Substitutions at the interface of a minibinder with DinB

The starting design was a 65-residue minibinder, modelled with its first two helices lying against a largely helical face of the bacterial damage-inducible protein DinB. All structures and binding effects described here were inferred by computation, not measured.

Target sequence: MSTQTLLASLFRYKAWADEGLLAGLAGLAAKGPADEYRCAMRVFNHACIVDRIFVANLQRKAHAYTATGSREPPALEALAESVRETDRWYVDYVARLSPEELAESIEFTFTDGSPGRMSREEMLGHVVAHGGYHRGEAGQIMTRLTGSSPPDTFTGYLHQAEPARRERNA

Starting binder sequence: SPVDYLRADAEGANPEQIVIIEEFVESRIADLEDRLASGDGDPEELKAEIAEYEQLLKELEQMKK

The two are predicted to dock like this:
Amino acid sequence: MSTQTLLASLFRYKAWADEGLLAGLAGLAAKGPADEYRCAMRVFNHACIVDRIFVANLQRKAHAYTATGSREPPALEALAESVRETDRWYVDYVARLSPEELAESIEFTFTDGSPGRMSREEMLGHVVAHGGYHRGEAGQIMTRLTGSSPPDTFTGYLHQAEPARRERNA
Amino acid sequence: SPVDYLRADAEGANPEQIVIIEEFVESRIADLEDRLASGDGDPEELKAEIAEYEQLLKELEQMKK
Repeated sequence: MSTQTLLASLFRYKAWADEGLLAGLAGLAAKGPADEYRCAMRVFNHACIVDRIFVANLQRKAHAYTATGSREPPALEALAESVRETDRWYVDYVARLSPEELAESIEFTFTDGSPGRMSREEMLGHVVAHGGYHRGEAGQIMTRLTGSSPPDTFTGYLHQAEPARRERNA
Repeated sequence: SPVDYLRADAEGANPEQIVIIEEFVESRIADLEDRLASGDGDPEELKAEIAEYEQLLKELEQMKK
């Protein structure tokens, strides 16, 4: 399996897991306590802002973000739209990358002004890992309230969505 | 699945709470329809997902009655 193929599966997984979490947030919006809903929304909005900062950095483009969150989260519909658009971008972006492009180093500036330098594949790995961390944080709020949270494992995604690759002769 | 989570959340919900879930479902259908129209993804998978959410939307409308 190539790095490109693994990253493609990881970003399809991320899109799948993000959609599950959005459904969990809709349930909290409808029936959950307001404070816990707002907390989960802030956490996930932070993850989405970081994802979008890296969209710009991966393309060597400027962005307007000076912080990675806000006290007031957006409306759920607005966050869902942003998350879905951003996840589609990553899936399409990874699908188009060559091994040479994945290994290429990119220089960027963190939101605190400090310099950063990472390979494209390291930046993409960070987006996946950071997204998972914050989905877990938001999902724990749901687990404390109701005893469960939306499914969110890469192994679960792979066996559900990519079953042909689980077969003995694959 | 997301549909299964939303259906479970709607159980026992009052009409105002169901409206919130309906708005989320409608937004998701609109997103999937935009993707289908623009050729962004597998059309058979998109159609199947839309059908799932459309069925849930019918169930939610009945729950308000």

From the binder's first helix, Pro2, Tyr5, Leu6 and Asp9 met target Glu19, Ala23, Lys31 and the loop around Pro150. The second helix laid Gln17, Ile20, Ile21 and Phe24 along the alanine-rich stretch from target Leu22 to Lys31. Farther along, binder Arg28, Asp31, Arg35 and Asp40 faced a charged region comprising target Glu19, Arg84, Arg88 and Asp92.

The first design, Gln17→Trp/Ile21→Trp/Arg35→Lys, altered the second helix, where Gln17 had touched target Ala30 and Lys31, Ile21 had touched Ala30, and Arg35 had lain against Arg88. Adding these substitutions was predicted to make binding much weaker. No reliable pose emerged. Two indole rings may have been too bulky around Ala30, but their effects were not isolated.

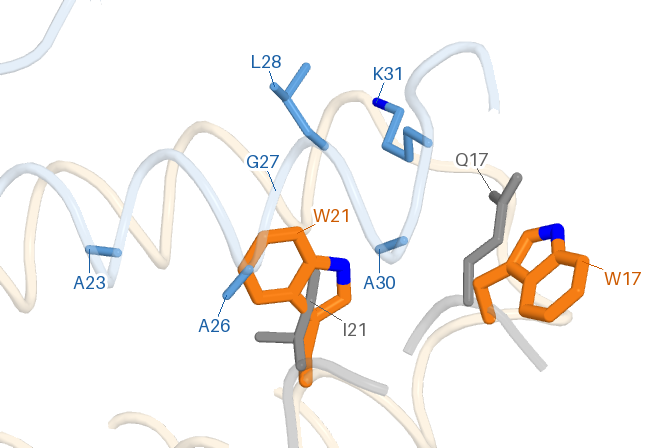
Gln17→Trp/Ile21→Trp overlaid on the earlier pose near target Ala26, Ala30 and Lys31, with old side chains gray, new ones orange and target residues blue. The close-ups each come from a single predicted structure, whose polar contacts are dashed; the text counts only contacts that most of the models share.

Asp9→Gln changed a first-helix residue that had a backbone hydrogen bond with target Lys31. This variant was a stronger predicted binder than the starting design and became the working design. The backbone bond remained, and binder Tyr5 gained contact with target Ala23, so the benefit may have come from a subtle reseating of the helix.

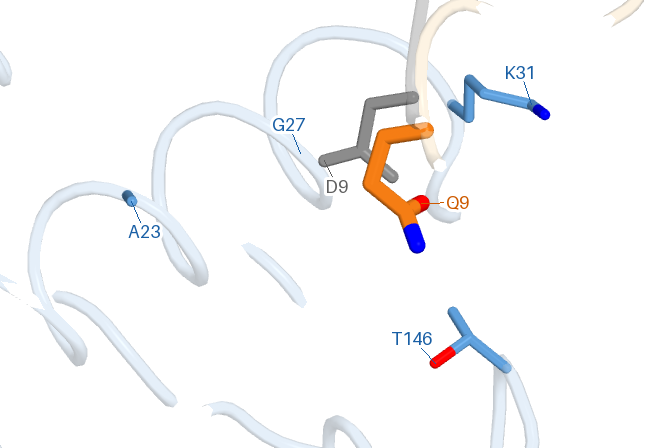
Asp9→Gln with target Ala23, Gly27, Lys31 and Thr146.

Phe24→Tyr added a hydroxyl to the second-helix ring resting on target Leu22, Ala23 and Ala26. When it was introduced, the modelled complex was tighter, and the substitution was kept. Tyrosine preserved that packing and formed hydrogen bonds to target Glu19, including its backbone, although binder Arg28 lost its packing against target Arg84. The hydroxyl probably anchored the ring at the polar edge of a nonpolar patch.

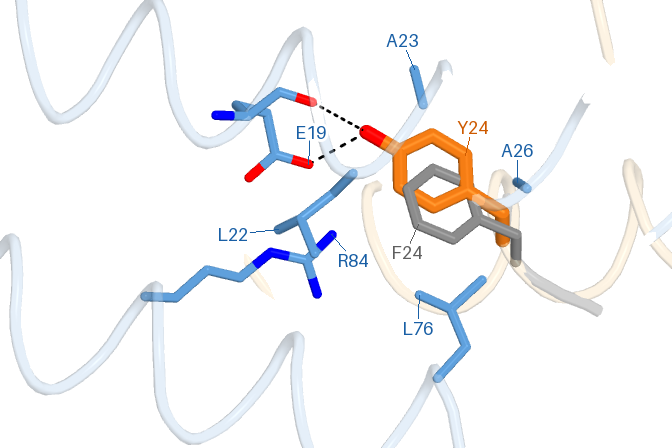
Phe24→Tyr with target Glu19, Leu22, Ala23 and Ala26.

Ser27→Asp replaced a second-helix serine that was hydrogen-bonded to target Arg84. Adding it was expected to weaken binding greatly, and the binder could no longer be placed with confidence. An acid beside an arginine might seem favorable, but a carboxylate is costlier to strip of water and may not have matched the serine's geometry.

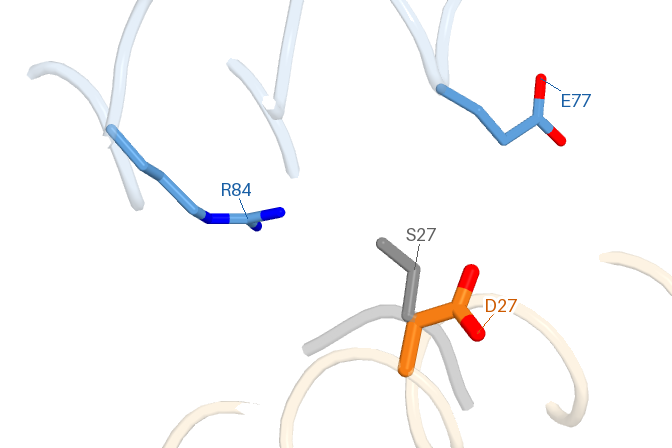
Ser27→Asp with target Glu77 and Arg84.

Tyr5→Ile altered a first-helix residue that touched target Ala23, Gly24, Ser149 and Pro150 and hydrogen-bonded to Thr146. The variant was computed to be a far weaker binder than the working design, with no dependable pose. The shorter, branched isoleucine presumably could not span the target's helix and loop, and it offered no hydroxyl.

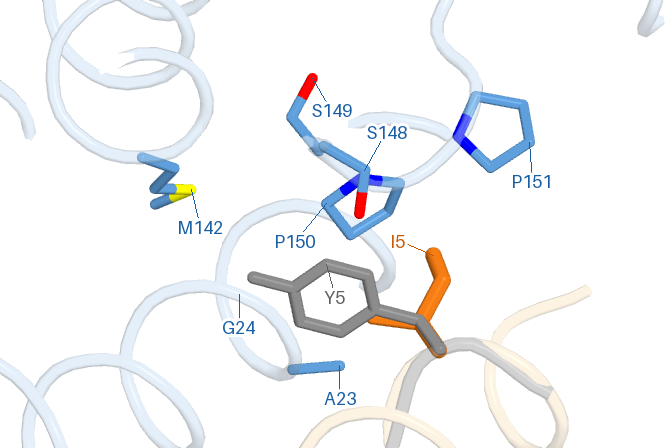
Tyr5→Ile overlaid on the earlier pose beside target Ala23, Gly24, Ser149 and Pro150.

Tyr24→Trp exchanged the ring that bonded to target Glu19 and covered Leu22, Ala23 and Ala26. With tryptophan introduced, the predicted complex was much weaker and its arrangement uncertain. Since both phenylalanine and tyrosine had been accommodated, the site seemed suited to a single six-membered ring.

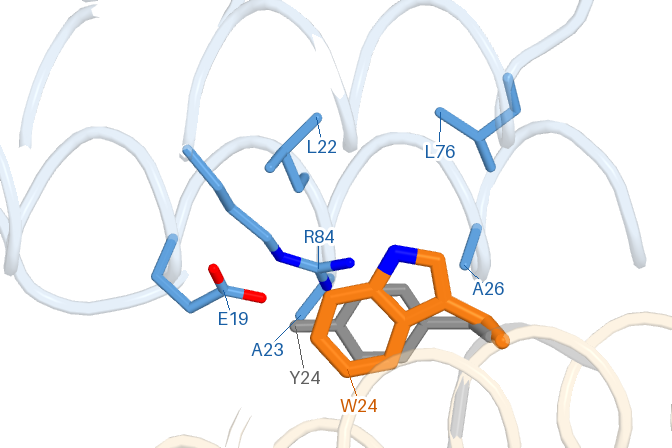
Tyr24→Trp overlaid on the earlier pose beside target Glu19, Leu22, Ala23 and Ala26.

Arg35→Trp removed a positive charge that lay against target Arg88, late in the second helix. This was predicted to make binding weaker. Tryptophan found no lasting partner, although binder Asp31 gained a salt bridge to target Arg84 and binder Asp40 no longer sat close to target Asp92. The arginine's packing may have been worth more than relief from charge repulsion.

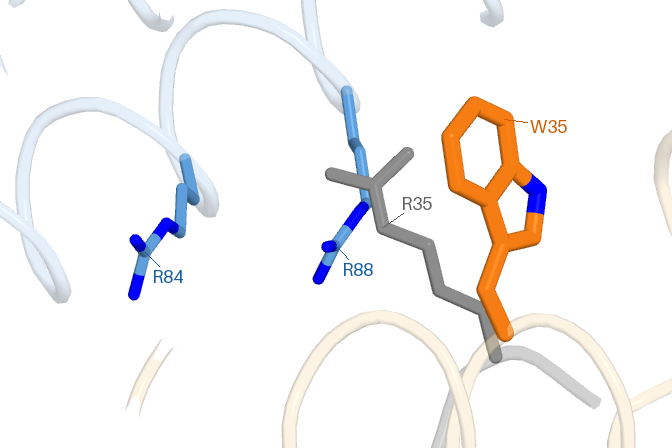
Arg35→Trp with target Arg84 and Arg88.

Tyr5→Thr/Ser27→Tyr/Asp31→Tyr changed the ring spanning the target's helix and loop, together with two second-helix residues that contacted target Arg84. The variant was a far weaker predicted binder than the working design and had no credible pose. Either loss of the ring or crowding around Arg84 could have been responsible.

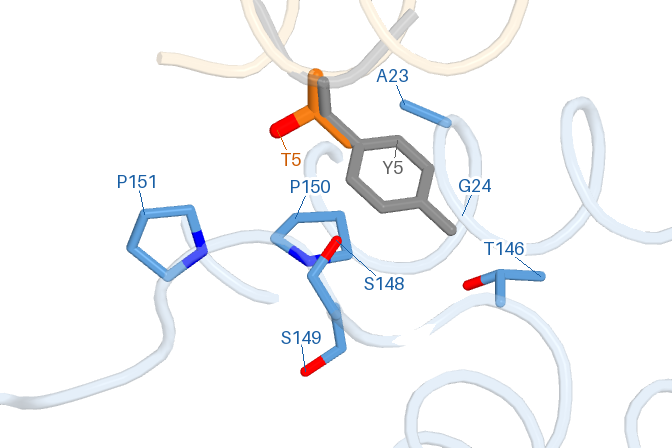
Tyr5→Thr overlaid on the earlier pose near target Ala23, Thr146, Ser149 and Pro150.

The next design was Gln17→Tyr/Ile20→Tyr/Arg28→Gln. Binder Gln17 had bonded to the backbone of target Ala30, Ile20 had rested on Ala29 and Ala30, and Arg28 had formed a salt bridge with Glu19. When the three were introduced, the computed complex was much weaker, and its geometry was unresolved. Added bulk over the alanines and loss of the charge pair were both plausible causes.

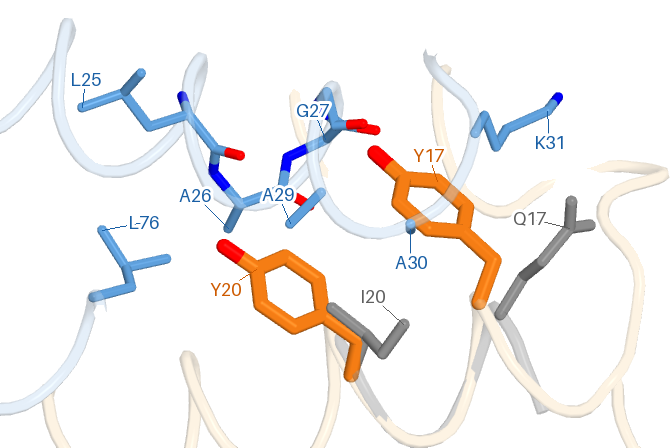
Gln17→Tyr/Ile20→Tyr overlaid on the earlier pose near target Ala26, Ala29, Ala30 and Lys31.

Leu6→Phe/Ile20→Glu/Tyr24→Gln involved both helices, replacing the leucine on target Ala23, the isoleucine on Ala29 and Ala30, and the ring bonded to Glu19. Adding this set was expected to make binding far weaker. No trustworthy pose was obtained. Polar side chains probably matched the alanine surface poorly, though the phenylalanine may also have contributed.

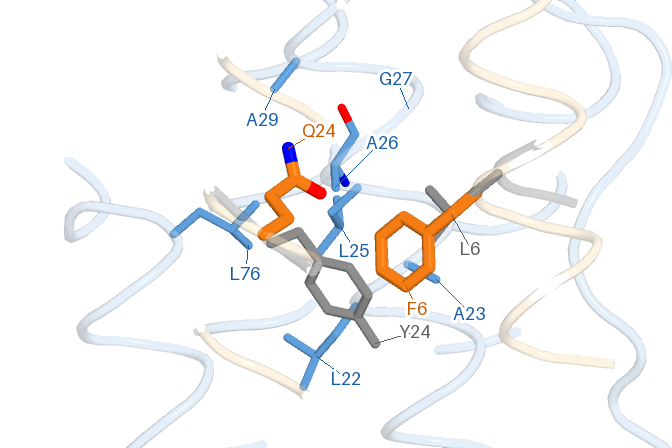
Leu6→Phe/Tyr24→Gln overlaid on the earlier pose near target Leu22, Ala23 and Ala26.

In Pro2→Ile/Glu11→Gln/Ser38→Asn, the first-helix proline had only grazed target Gly20 and Ala23, the loop glutamate had a backbone hydrogen bond with Lys31, and the second-helix serine had no regular partner. The variant was a stronger predicted binder than the working design, and all three substitutions were carried forward. Ile2 settled against target Glu19 and Gly20, Gln11 merely brushed Lys31, and Asn38 made no persistent contact. The new packing offered one explanation, but no substitution was tested alone.

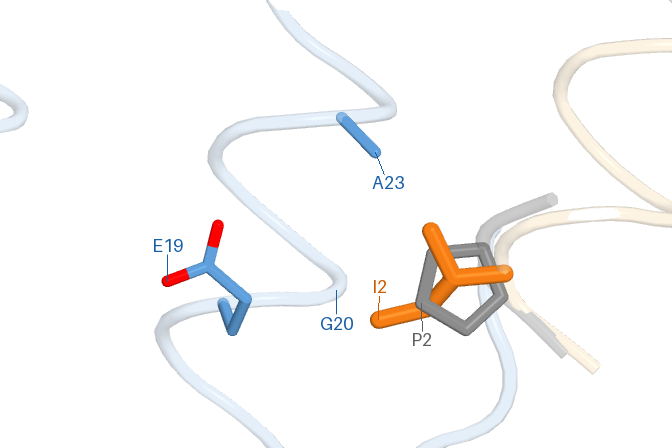
Pro2→Ile with target Glu19, Gly20 and Ala23.

Gln9→Asp restored the original residue where glutamine held a backbone hydrogen bond with target Lys31. On its introduction, the modelled complex was weaker, so glutamine stayed. The bond survived and binder Gln17 gained contact with Lys31, but Gln17 lost its bond to the target Ala30 backbone and binder Tyr5 left target Ala23. Position 9 again appeared to influence how other residues were seated.

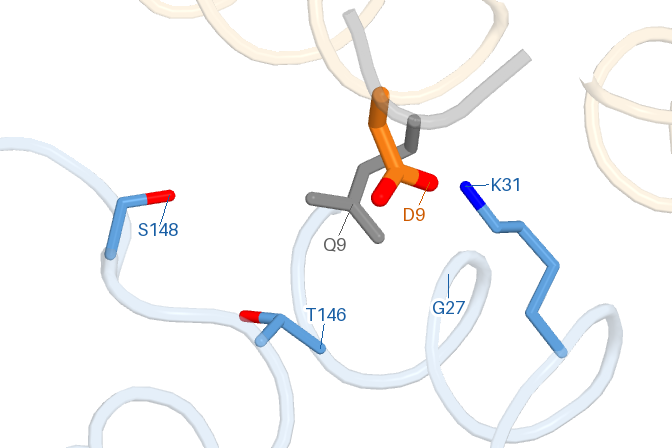
Gln9→Asp with target Gly27, Lys31, Thr146 and Ser148.

Arg28→Ala shortened a second-helix side chain that lay against target Glu19 in a salt bridge, close to the like-charged Arg84. The substitution was predicted to weaken binding greatly, leaving no well-defined pose. Pairing and packing with Glu19 apparently outweighed any repulsion from Arg84.

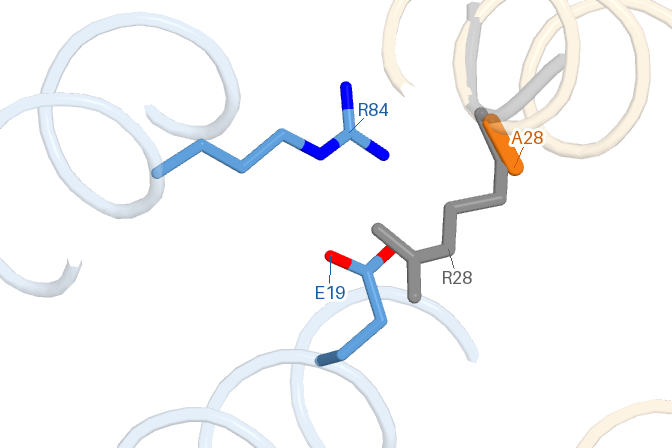
Arg28→Ala overlaid on the earlier pose with target Glu19 and Arg84.

Ile21→Met/Ser27→Gln/Arg35→Glu altered second-helix residues that had, respectively, touched target Ala30, bonded to Arg84 and sat near Arg88. This variant was computed to be a much weaker binder than the working design. Met21 still touched Ala30, Gln27 switched to target Glu77 and bonded to its backbone, and Glu35 formed a salt bridge with Arg88. These reasonable-looking contacts did not explain the result, although losing the serine's bond to Arg84 may have mattered.

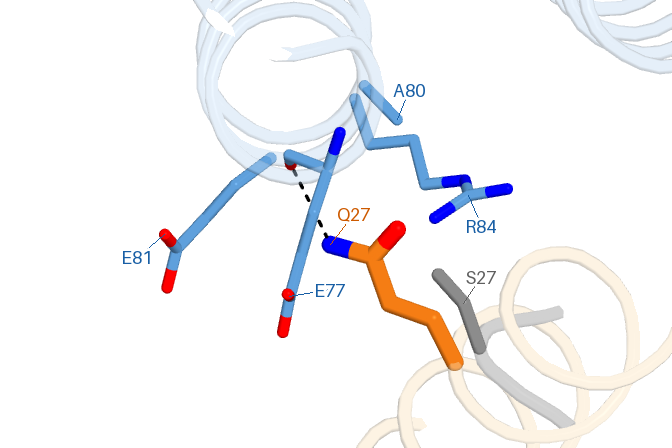
Ser27→Gln with target Glu77, Ala80, Glu81 and Arg84.

Leu6→Tyr replaced the first-helix leucine resting on target Ala23. When it was introduced, the predicted complex was far weaker and could not be reliably positioned. The space over Ala23, which binder Tyr5 and Tyr24 also touched, probably left little room for another ring.

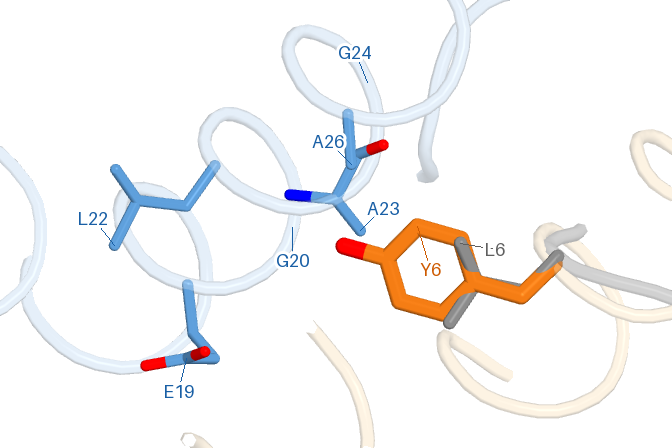
Leu6→Tyr overlaid on the earlier pose near target Glu19, Gly20 and Ala23.

Ala13→Leu enlarged a residue in the loop between the first two helices that had no consistent contact with the target. Adding it was predicted to make binding tighter, and it was retained. Leu13 lay against target Lys31, binder Gln9 gained a further hydrogen bond to that lysine, and binder Ile21 reached target Ala26. Leucine probably covered the lysine's hydrocarbon stem and steadied it for bonding.

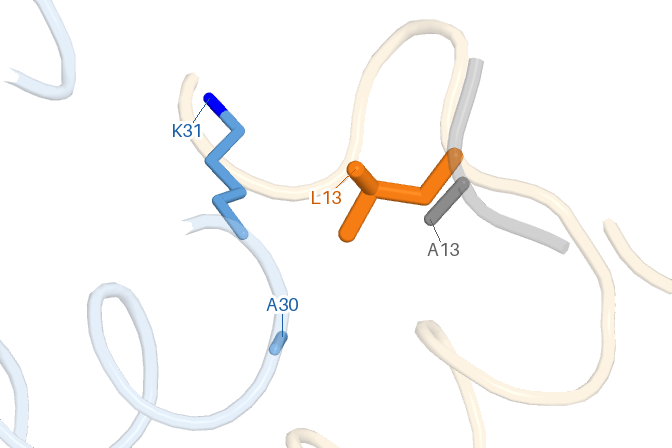
Ala13→Leu with target Ala30 and Lys31.

The best design overall therefore carried Pro2→Ile/Asp9→Gln/Glu11→Gln/Ala13→Leu/Phe24→Tyr/Ser38→Asn. Its predicted binding was far stronger than that of the starting design, and its interface was modelled with confidence.

Final binder sequence: SIVDYLRAQAQGLNPEQIVIIEEYVESRIADLEDRLANGDGDPEELKAEIAEYEQLLKELEQMKK

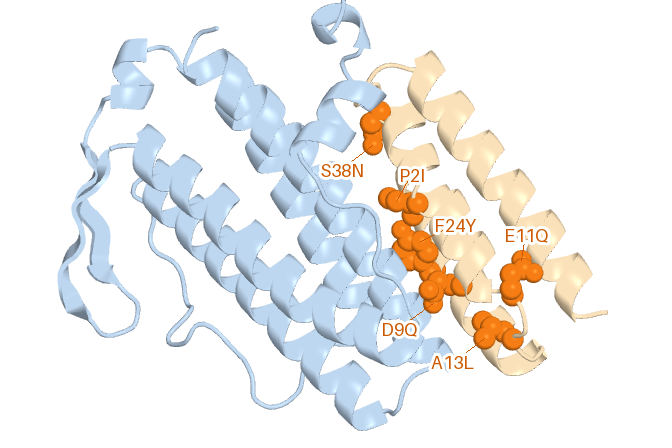
The whole final complex, with the target pale blue, the binder pale orange and side chains that differ from the start as orange spheres.

Taken together, the predictions favored a binder that covered the target's alanine-rich helix with closely fitting nonpolar groups and made polar contacts at either end. Around target Glu19, they favored tyrosine at binder position 24 for packing and hydrogen bonding, and arginine at 28 for a salt bridge, with isoleucine at 2 supported only as part of a group. Around target Lys31, they favored neutral glutamine at 9 and leucine at 13. Binder Tyr5 bridged to the target loop, while Leu6, Gln17, Ile20 and Ile21 covered the alanines. Facing target Arg84 and Arg88, the preferred design kept the small Ser27 along with Asp31, Arg35 and Asp40. The predictions disfavored larger aromatic side chains at 6, 24 and 35, removal of the ring at 5 or the arginine at 28, and aspartate at 9 or 27, even with a positive target residue nearby.